# Shaping a minibinder for Sevenless

The target was a fibronectin type-III domain of the *Drosophila melanogaster* protein Sevenless.

Target sequence: AGGKPHSLKALLGAQAAKISWKEPERNPYQSADAARSWSYELEVLDVASQSAFSIRNIRGPIFGLQRLQPDNLYQLRVRAINVDGEPGEWTEPLAARTWPL

Starting binder: MDLIIDIGEFIADEKKKTATLRLDIYDEDKNYVKTIFRTMQLESFDFEQLEEDYFYFNAEEENEQAMKLFDEIEKVVDEVFEELFAEAN

The two are predicted to dock like this:
């Protein structure tokens, strides 16, 4: 597993969010092609219900979410998964609240 | 809902101007639930670059086509969530 993604950010609407991050810093001994083979897992936790879902094998460092509950608190975190399927460390959770309708 | 959506395959078809996503659905205990295929109509896309845009996205150089492709993928994931919610009612 490589490093941890960083600069996790969310742009919130009432029922949607656009989540972005930066890829982990590369190990100087990795080839650029190996680093480009990483994928990401985004986990979304609804804090009130403690229910979560994940989306895996995201290729780019961005993902849009829809069908979120309005005026609701979520915790978001992302991790990279290397070409061998080994996950890296999760980002620190990002707390994010959708707007009311 | 405690689900995992695994984006498993990306299959481009230049003649049809489509790409098909395979989505594998698991619960939080990693139990397989189902596989869903969805085909995207990508008529305006440059298929010579399409797989590179998908597999080798460069975050430092935002590529307009790559961003549009990921927007289409997000729509597919949303449609799959809607289907899963309908089955859970």
């Amino acid at each position: 597993a490589g490093g941890k993604p960083h600069s996790l950010k969310a742009l919130l609407g009432a029922q949607a969010a656009k989540i972005s991050w930066k890829e982990p810093e590369r190990n100087p001994y990795q080839s650029a092609d190996a680093a480009r083979s990483w994928s990401y897992e985004l986990e979304v936790l609804d804090v009130a219900s403690q229910s979560a879902f994940s989306i895996r094998n995201i290729r780019g460092p961005i993902f849009g979410l829809q069908r979120l509950q309005p005026d609701n608190l979520y915790q978001l975190r992302v991790r990279a998964i290397n070409v061998d399927g080994e996950p890296g460390e999760w980002t620190e959770p990002l707390a994010a609240r959708t707007w009311p309708l | 809902m405690d689900l995992i959506i695994d984006i498993g395959e990306f299959i481009a078809d230049e003649k049809k101007k489509t790409a098909t996503l395979r989505l594998d659905i698991y619960d939080e205990d990693k139990n397989y639930v189902k596989t869903i295929f969805r085909t995207m109509q990508l008529e305006s896309f440059d298929f010579e670059q399409l797989e590179e845009d998908y597999f080798y996205f460069n975050a430092e150089e935002e590529n307009e086509q790559a961003m549009k492709l990921f927007d289409e993928i997000e729509k597919v994931v949303d449609e799959v969530f809607e289907e899963l919610f309908a089955e859970a009612n």

None of these binders was made or assayed, so every structure and outcome here is a prediction.

## 1. Position 71

Let's begin with isoleucine in place of the binder's Asp71, which sharply decreased predicted affinity. The aspartate, on the second helix, had formed a salt bridge with target Lys18. The mutant could not be placed reliably, perhaps because a branched, oily side chain fitted poorly beside that charge. The starting design remained the baseline.

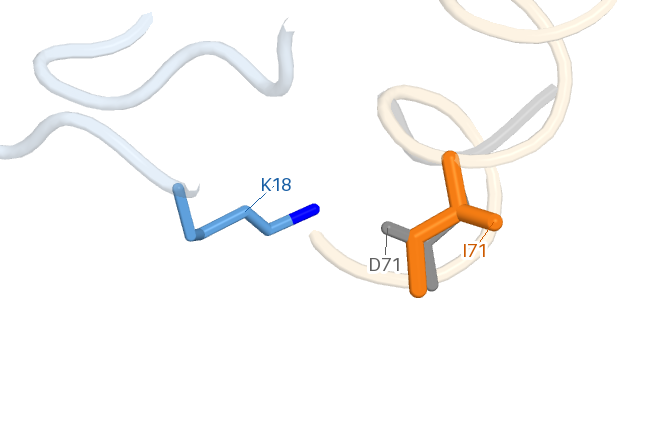
Isoleucine (orange) in place of Asp71 (gray), overlaid on the baseline pose, with target Lys18 (blue). Here and below, any dashes link polar atoms that lie close in one sampled model; some don't hold up in repeat predictions, and the text doesn't count them.

## 2. Positions 3 and 4

Lysine in place of Leu3, with histidine in place of Ile4, was expected to reduce affinity greatly. On the binder's first strand, Leu3 had paired backbones with target Ser54, while Ile4 lay against target Ser54 and Arg56. No dependable pose emerged, and either mutation could have been responsible. Both were dropped.

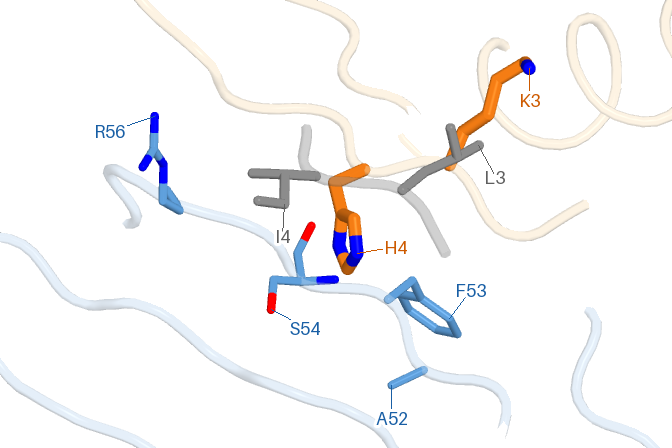
Lysine and histidine in place of Leu3 and Ile4, overlaid on the baseline pose, with target Ser54 and Arg56.

## 3. Position 70

With serine in place of Phe70, predicted affinity fell steeply. That second-helix ring had rested on target Arg59 and Gly60, a surface serine was presumably too small to cover. The mutant had no convincing pose, and the baseline stood.

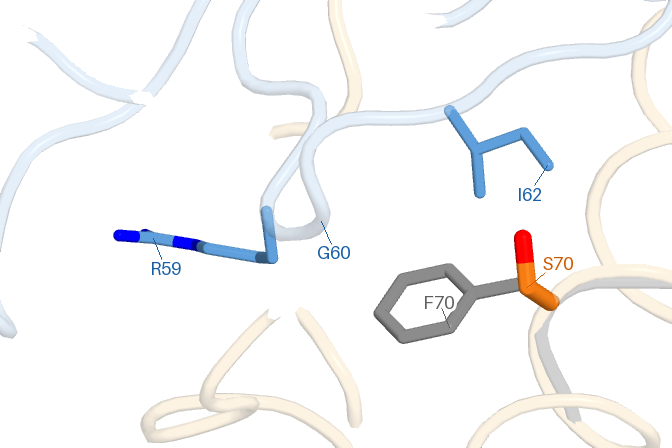
Serine in place of Phe70, overlaid on the baseline pose, with target Arg59, Gly60 and Ile62.

## 4. Position 78

Asparagine in place of Asp78 increased predicted affinity. Notice the trade: this second-helix position lost a salt bridge to target Arg67, but gained hydrogen bonds to the target backbone at Gly64 and Gln66, plus contact with Leu65. An amide can both donate and accept hydrogen bonds, which probably suited that backbone. This mutant became the baseline.

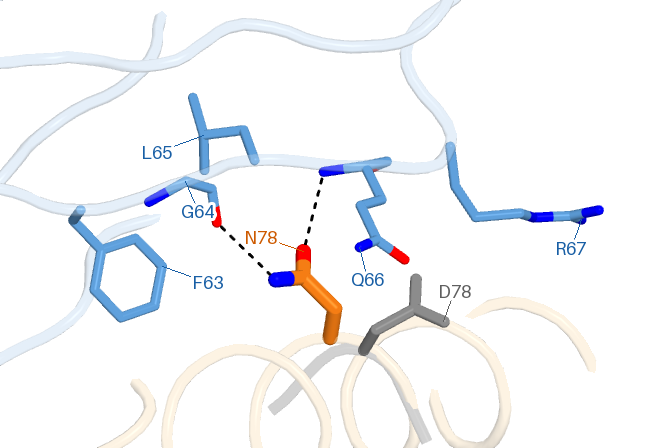
Asparagine in place of Asp78, with target Phe63 through Arg67.

## 5. Position 74

Aspartate in place of Glu74 left predicted affinity about level and was not kept. The shorter acid, on the second helix, lost the salt bridge to target Lys18. It still touched target Phe63 and hydrogen-bonded to the Gly64 backbone, which may have been enough here.

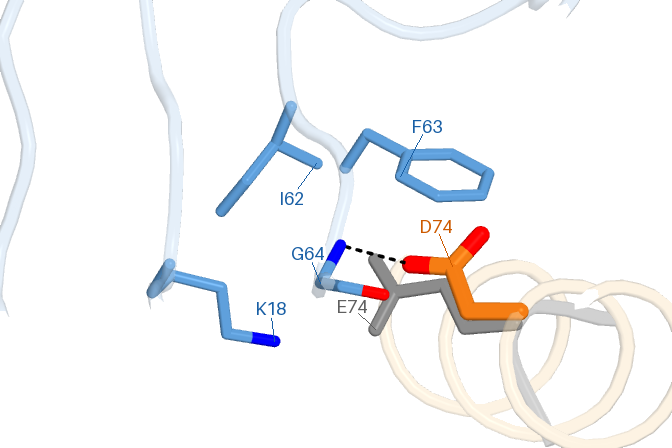
Aspartate in place of Glu74, with target Lys18, Phe63 and Gly64.

## 6. Positions 78 and 81

Histidine in place of Asn78 and isoleucine in place of Phe81 made little difference to predicted affinity. Histidine preserved the hydrogen bonds to the target backbone. A helical turn away, isoleucine maintained contact with target Phe53 and reached Ile55. Both seemed adequate substitutes, but neither was adopted.

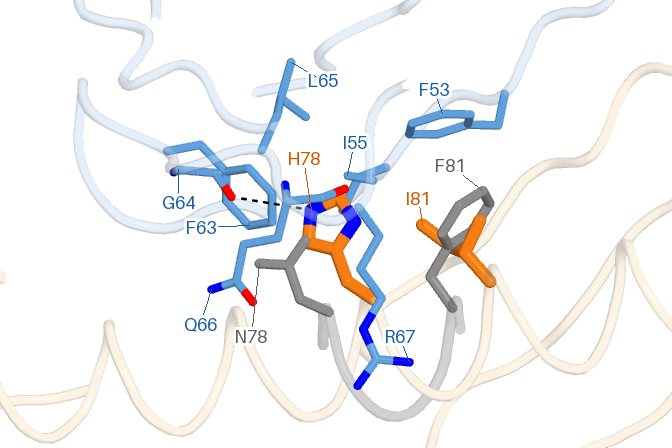
Histidine and isoleucine in place of Asn78 and Phe81, with target Phe53, Ile55, Gly64 and Gln66.

## 7. Positions 7 and 74

Serine in place of Ile7, together with threonine in place of Glu74, was expected to reduce affinity severely. Binder Ile7, on the first strand, had leaned on target Ile55 and Asn57, while binder Glu74 paired with target Lys18. Lost hydrophobic packing was a plausible cause, but the pose was unreliable and neither mutation was isolated. Both were discarded.

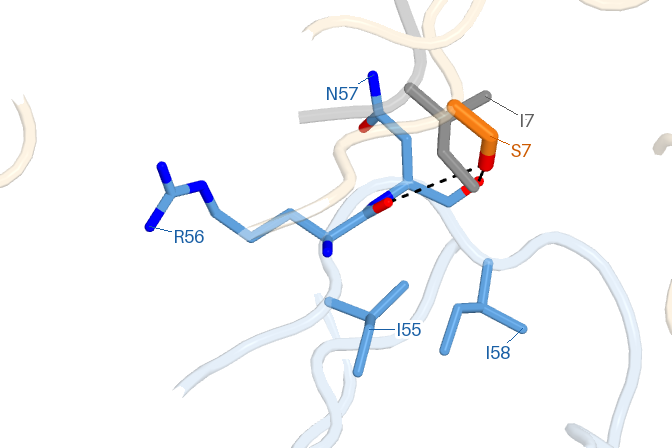
Serine in place of Ile7, with target Ile55 through Ile58.

## 8. Positions 55 and 70

Tyrosine in place of Phe55, together with tryptophan in place of Phe70, was expected to enhance affinity. Binder Phe55, on the first helix, had made a backbone hydrogen bond to target Arg59; the tyrosine only grazed target Arg36 and Arg59. Tryptophan kept its predecessor's contact with target Arg59 and added Ile58. Its broader ring may have helped, though the credit belonged to the pair, and both joined the baseline.

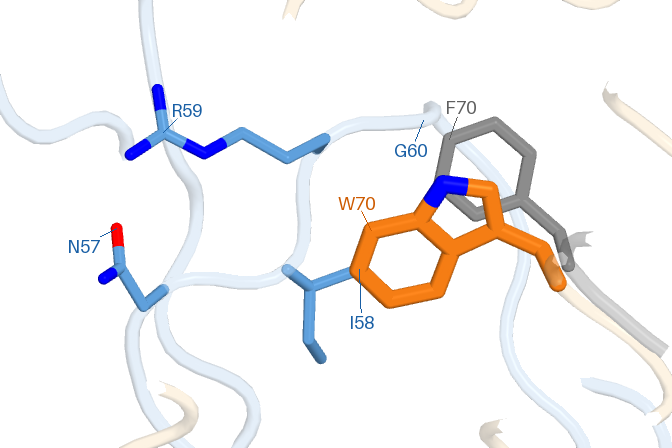
Tryptophan in place of Phe70, with target Asn57 through Gly60.

## 9. Positions 61 and 71

With aspartate in place of Glu61 and alanine in place of Asp71, predicted affinity hardly moved, and the baseline stayed. Loop position 61 made no lasting target contact either way, while alanine gave up the bridge to target Lys18. Think back to isoleucine at 71: its cost probably involved shape or bulk, beyond the missing charge.

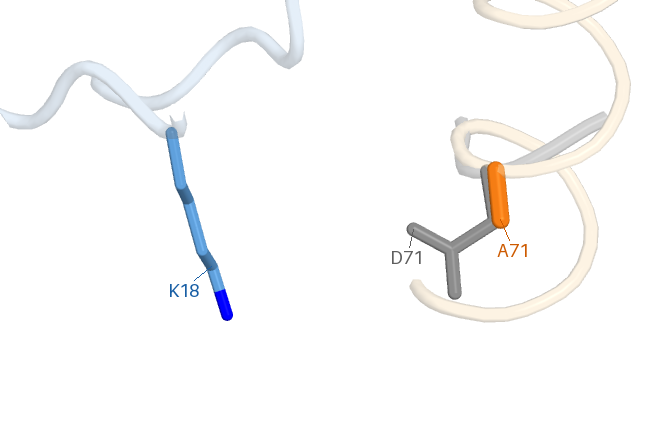
Alanine in place of Asp71, with target Lys18.

## 10. Position 3

Isoleucine in place of Leu3 had no clear effect on predicted affinity. Both residues paired with target Ser54 through the backbone, which likely explained the tolerance for a similar side chain. Leucine stayed.

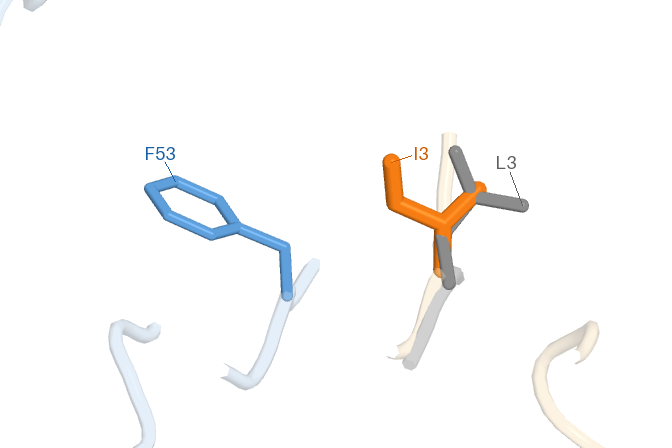
Isoleucine in place of Leu3, with target Phe53.

## 11. Position 81

With leucine in place of Phe81, predicted affinity increased. Leucine touched target Phe53 just as the ring had, and binder Phe85 now settled against it too. Perhaps the smaller side chain made room for its neighbour. Leucine was carried forward.

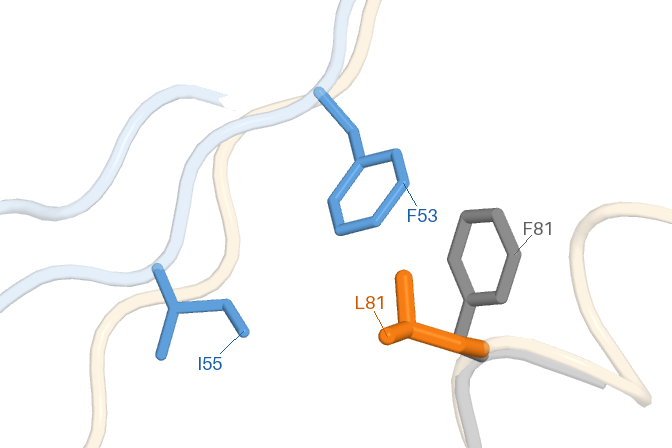
Leucine in place of Phe81, with target Phe53 and Ile55.

## 12. Positions 70 and 81

Lysine in place of Trp70 and arginine in place of Leu81 brought a large decrease in predicted affinity. The old side chains had covered target Ile58, Arg59 and Phe53, and the mutant had no trustworthy pose. Burying positive charges there was probably costly. Neither was kept.

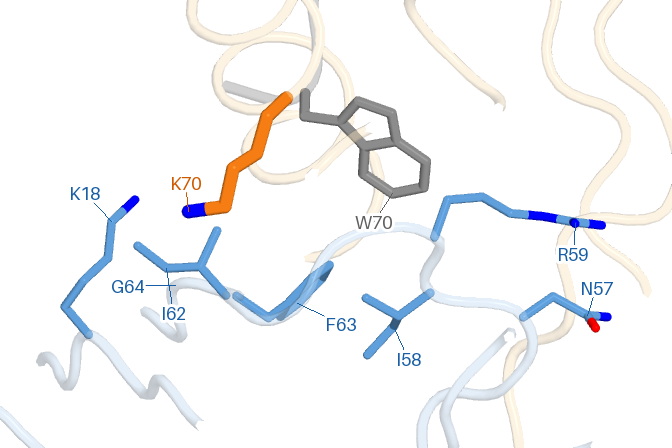
Lysine in place of Trp70, overlaid on the baseline pose, with target Ile58 and Arg59.

## 13. Position 57

Histidine in place of Phe57 left predicted affinity essentially unchanged, so the baseline held. This loop residue went from touching target Arg59, Gly60 and Ile62 to touching only Gly60, suggesting that the lost contacts contributed little.

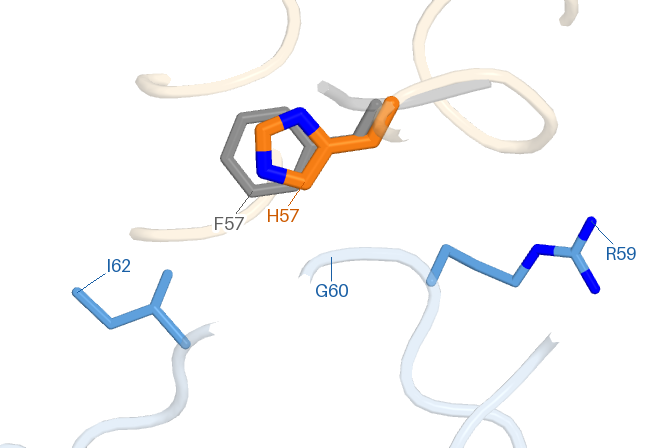
Histidine in place of Phe57, with target Arg59, Gly60 and Ile62.

## 14. Positions 2 and 81

Glutamate in place of Asp2, with lysine in place of Leu81, was expected to reduce affinity sharply and was rejected. The binder shifted, and position 2 lost its hydrogen bond to the backbone of target Ala52. Lysine left target Phe53 and merely brushed Gln66 and Arg67. Charge at 81 was again a suspect, though never tried alone.

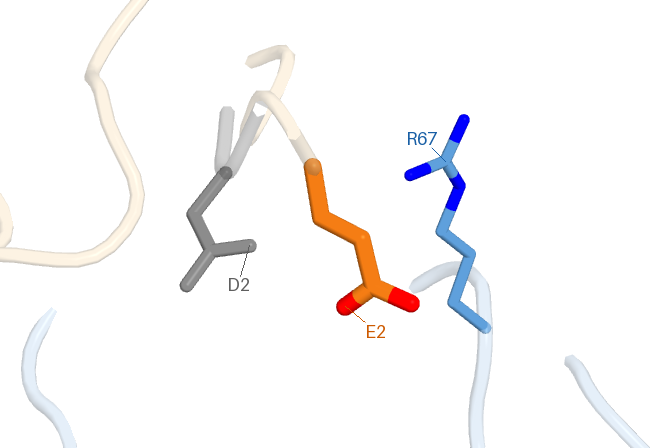
Glutamate in place of Asp2, with the old binder overlaid on the new pose and target Arg67 drawn.

## 15. Positions 2 and 8

Lysine in place of Asp2, with alanine in place of Gly8, was expected to enhance affinity. Where aspartate had hydrogen-bonded to target Ala52, lysine lay against it and formed a salt bridge with target Glu43. Position 8 made no persistent contact before or after, although alanine might have steadied the first strand. Either mutation could have contributed, and both entered the baseline.

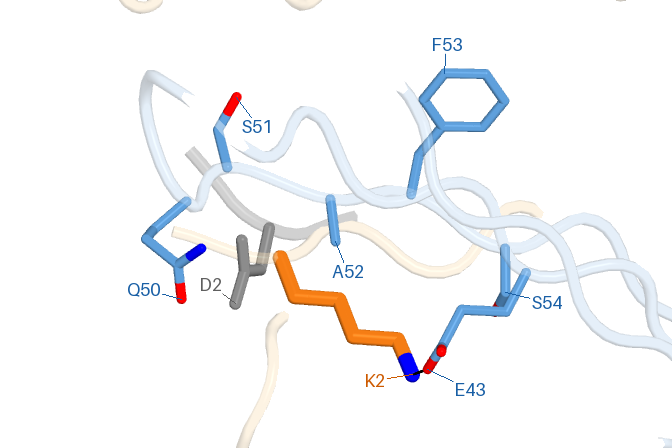
Lysine in place of Asp2, with target Glu43 and Ala52.

## 16. Positions 2 and 74

With tryptophan in place of Lys2 and aspartate in place of Glu74, predicted affinity dropped heavily. Both positions kept their packing, but the salt bridges to target Glu43 and Lys18 vanished. Remember that aspartate at 74 was tolerated in an earlier baseline, so the likelier cause was the mutation at 2, or the combined loss. Neither was retained.

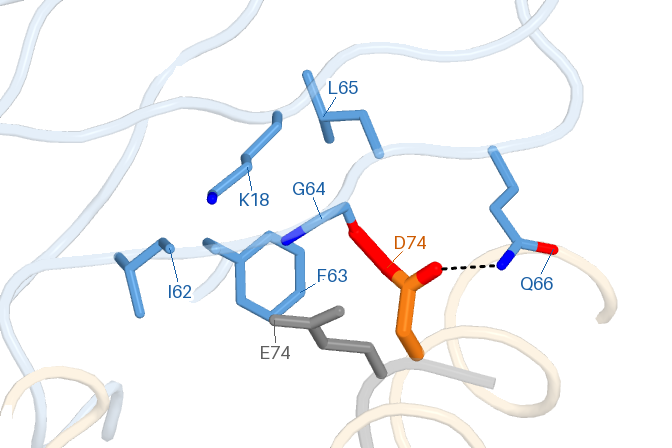
Aspartate in place of Glu74, with target Lys18, Phe63 and Gly64.

## 17. Position 65

Asparagine in place of Gln65 scarcely altered predicted affinity and was set aside. Neither amide engaged the target consistently from this second-helix position, so there was presumably little to gain or lose.

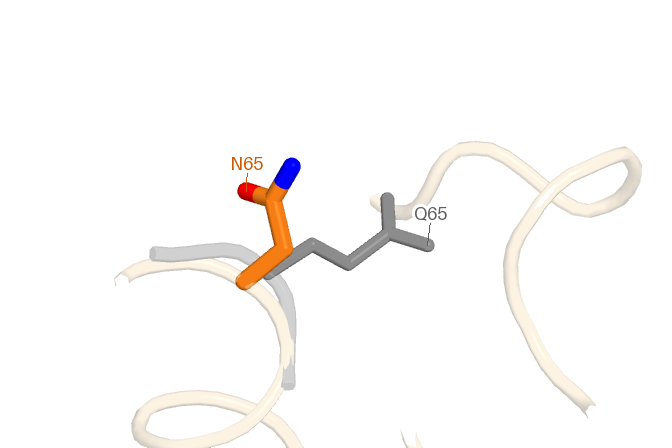
Asparagine in place of Gln65, with no target residue near enough to draw.

## 18. Positions 30 and 66

Aspartate in place of Lys30 and arginine in place of Ala66 left predicted affinity much as before. The loop aspartate gained a salt bridge to target Arg56, while helical position 66 still lacked a regular partner. The contacts did not explain the absence of a gain, and the baseline stood.

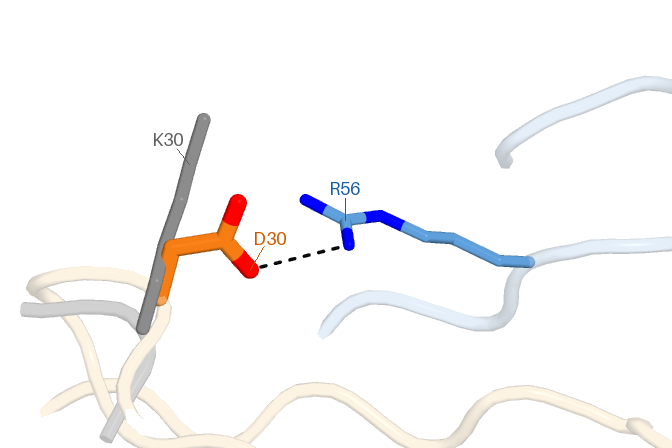
Aspartate in place of Lys30, with target Arg56.

## What the predictions favored

Mutant 15 was the best overall, carrying Lys2, Ala8, Tyr55, Trp70, Asn78 and Leu81. Its interface was modelled with confidence, and its predicted affinity far exceeded the starting binder's.

Final binder: MKLIIDIAEFIADEKKKTATLRLDIYDEDKNYVKTIFRTMQLESFDFEQLEEDYYYFNAEEENEQAMKLWDEIEKVVNEVLEELFAEAN

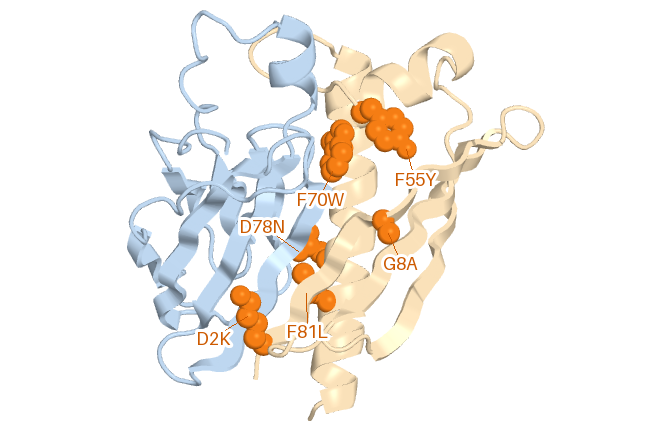
The final complex, with the target pale blue, the binder pale orange and the mutated side chains as orange spheres.

So what did this target want? The predictions favored a first strand paired with the target backbone at Ala52, Ser54 and Arg56. That strand kept hydrophobic side chains at 3, 4 and 7, and offered lysine at 2 to target Glu43.

Along the binder's second helix, they favored a large aromatic at 70 against target Ile58 and Arg59, a hydrogen-bond donor such as asparagine at 78 facing the target backbone, and leucine at 81 against target Phe53. Acids at 71 and 74 paired with target Lys18, though either bridge alone appeared dispensable.

They argued against serine at 70 and isoleucine at 71. Less directly, through paired mutations, they also warned against polar replacements for the strand's hydrophobic residues, positive charge at 70 or 81, and giving up the salt bridges at 2 and 74 together.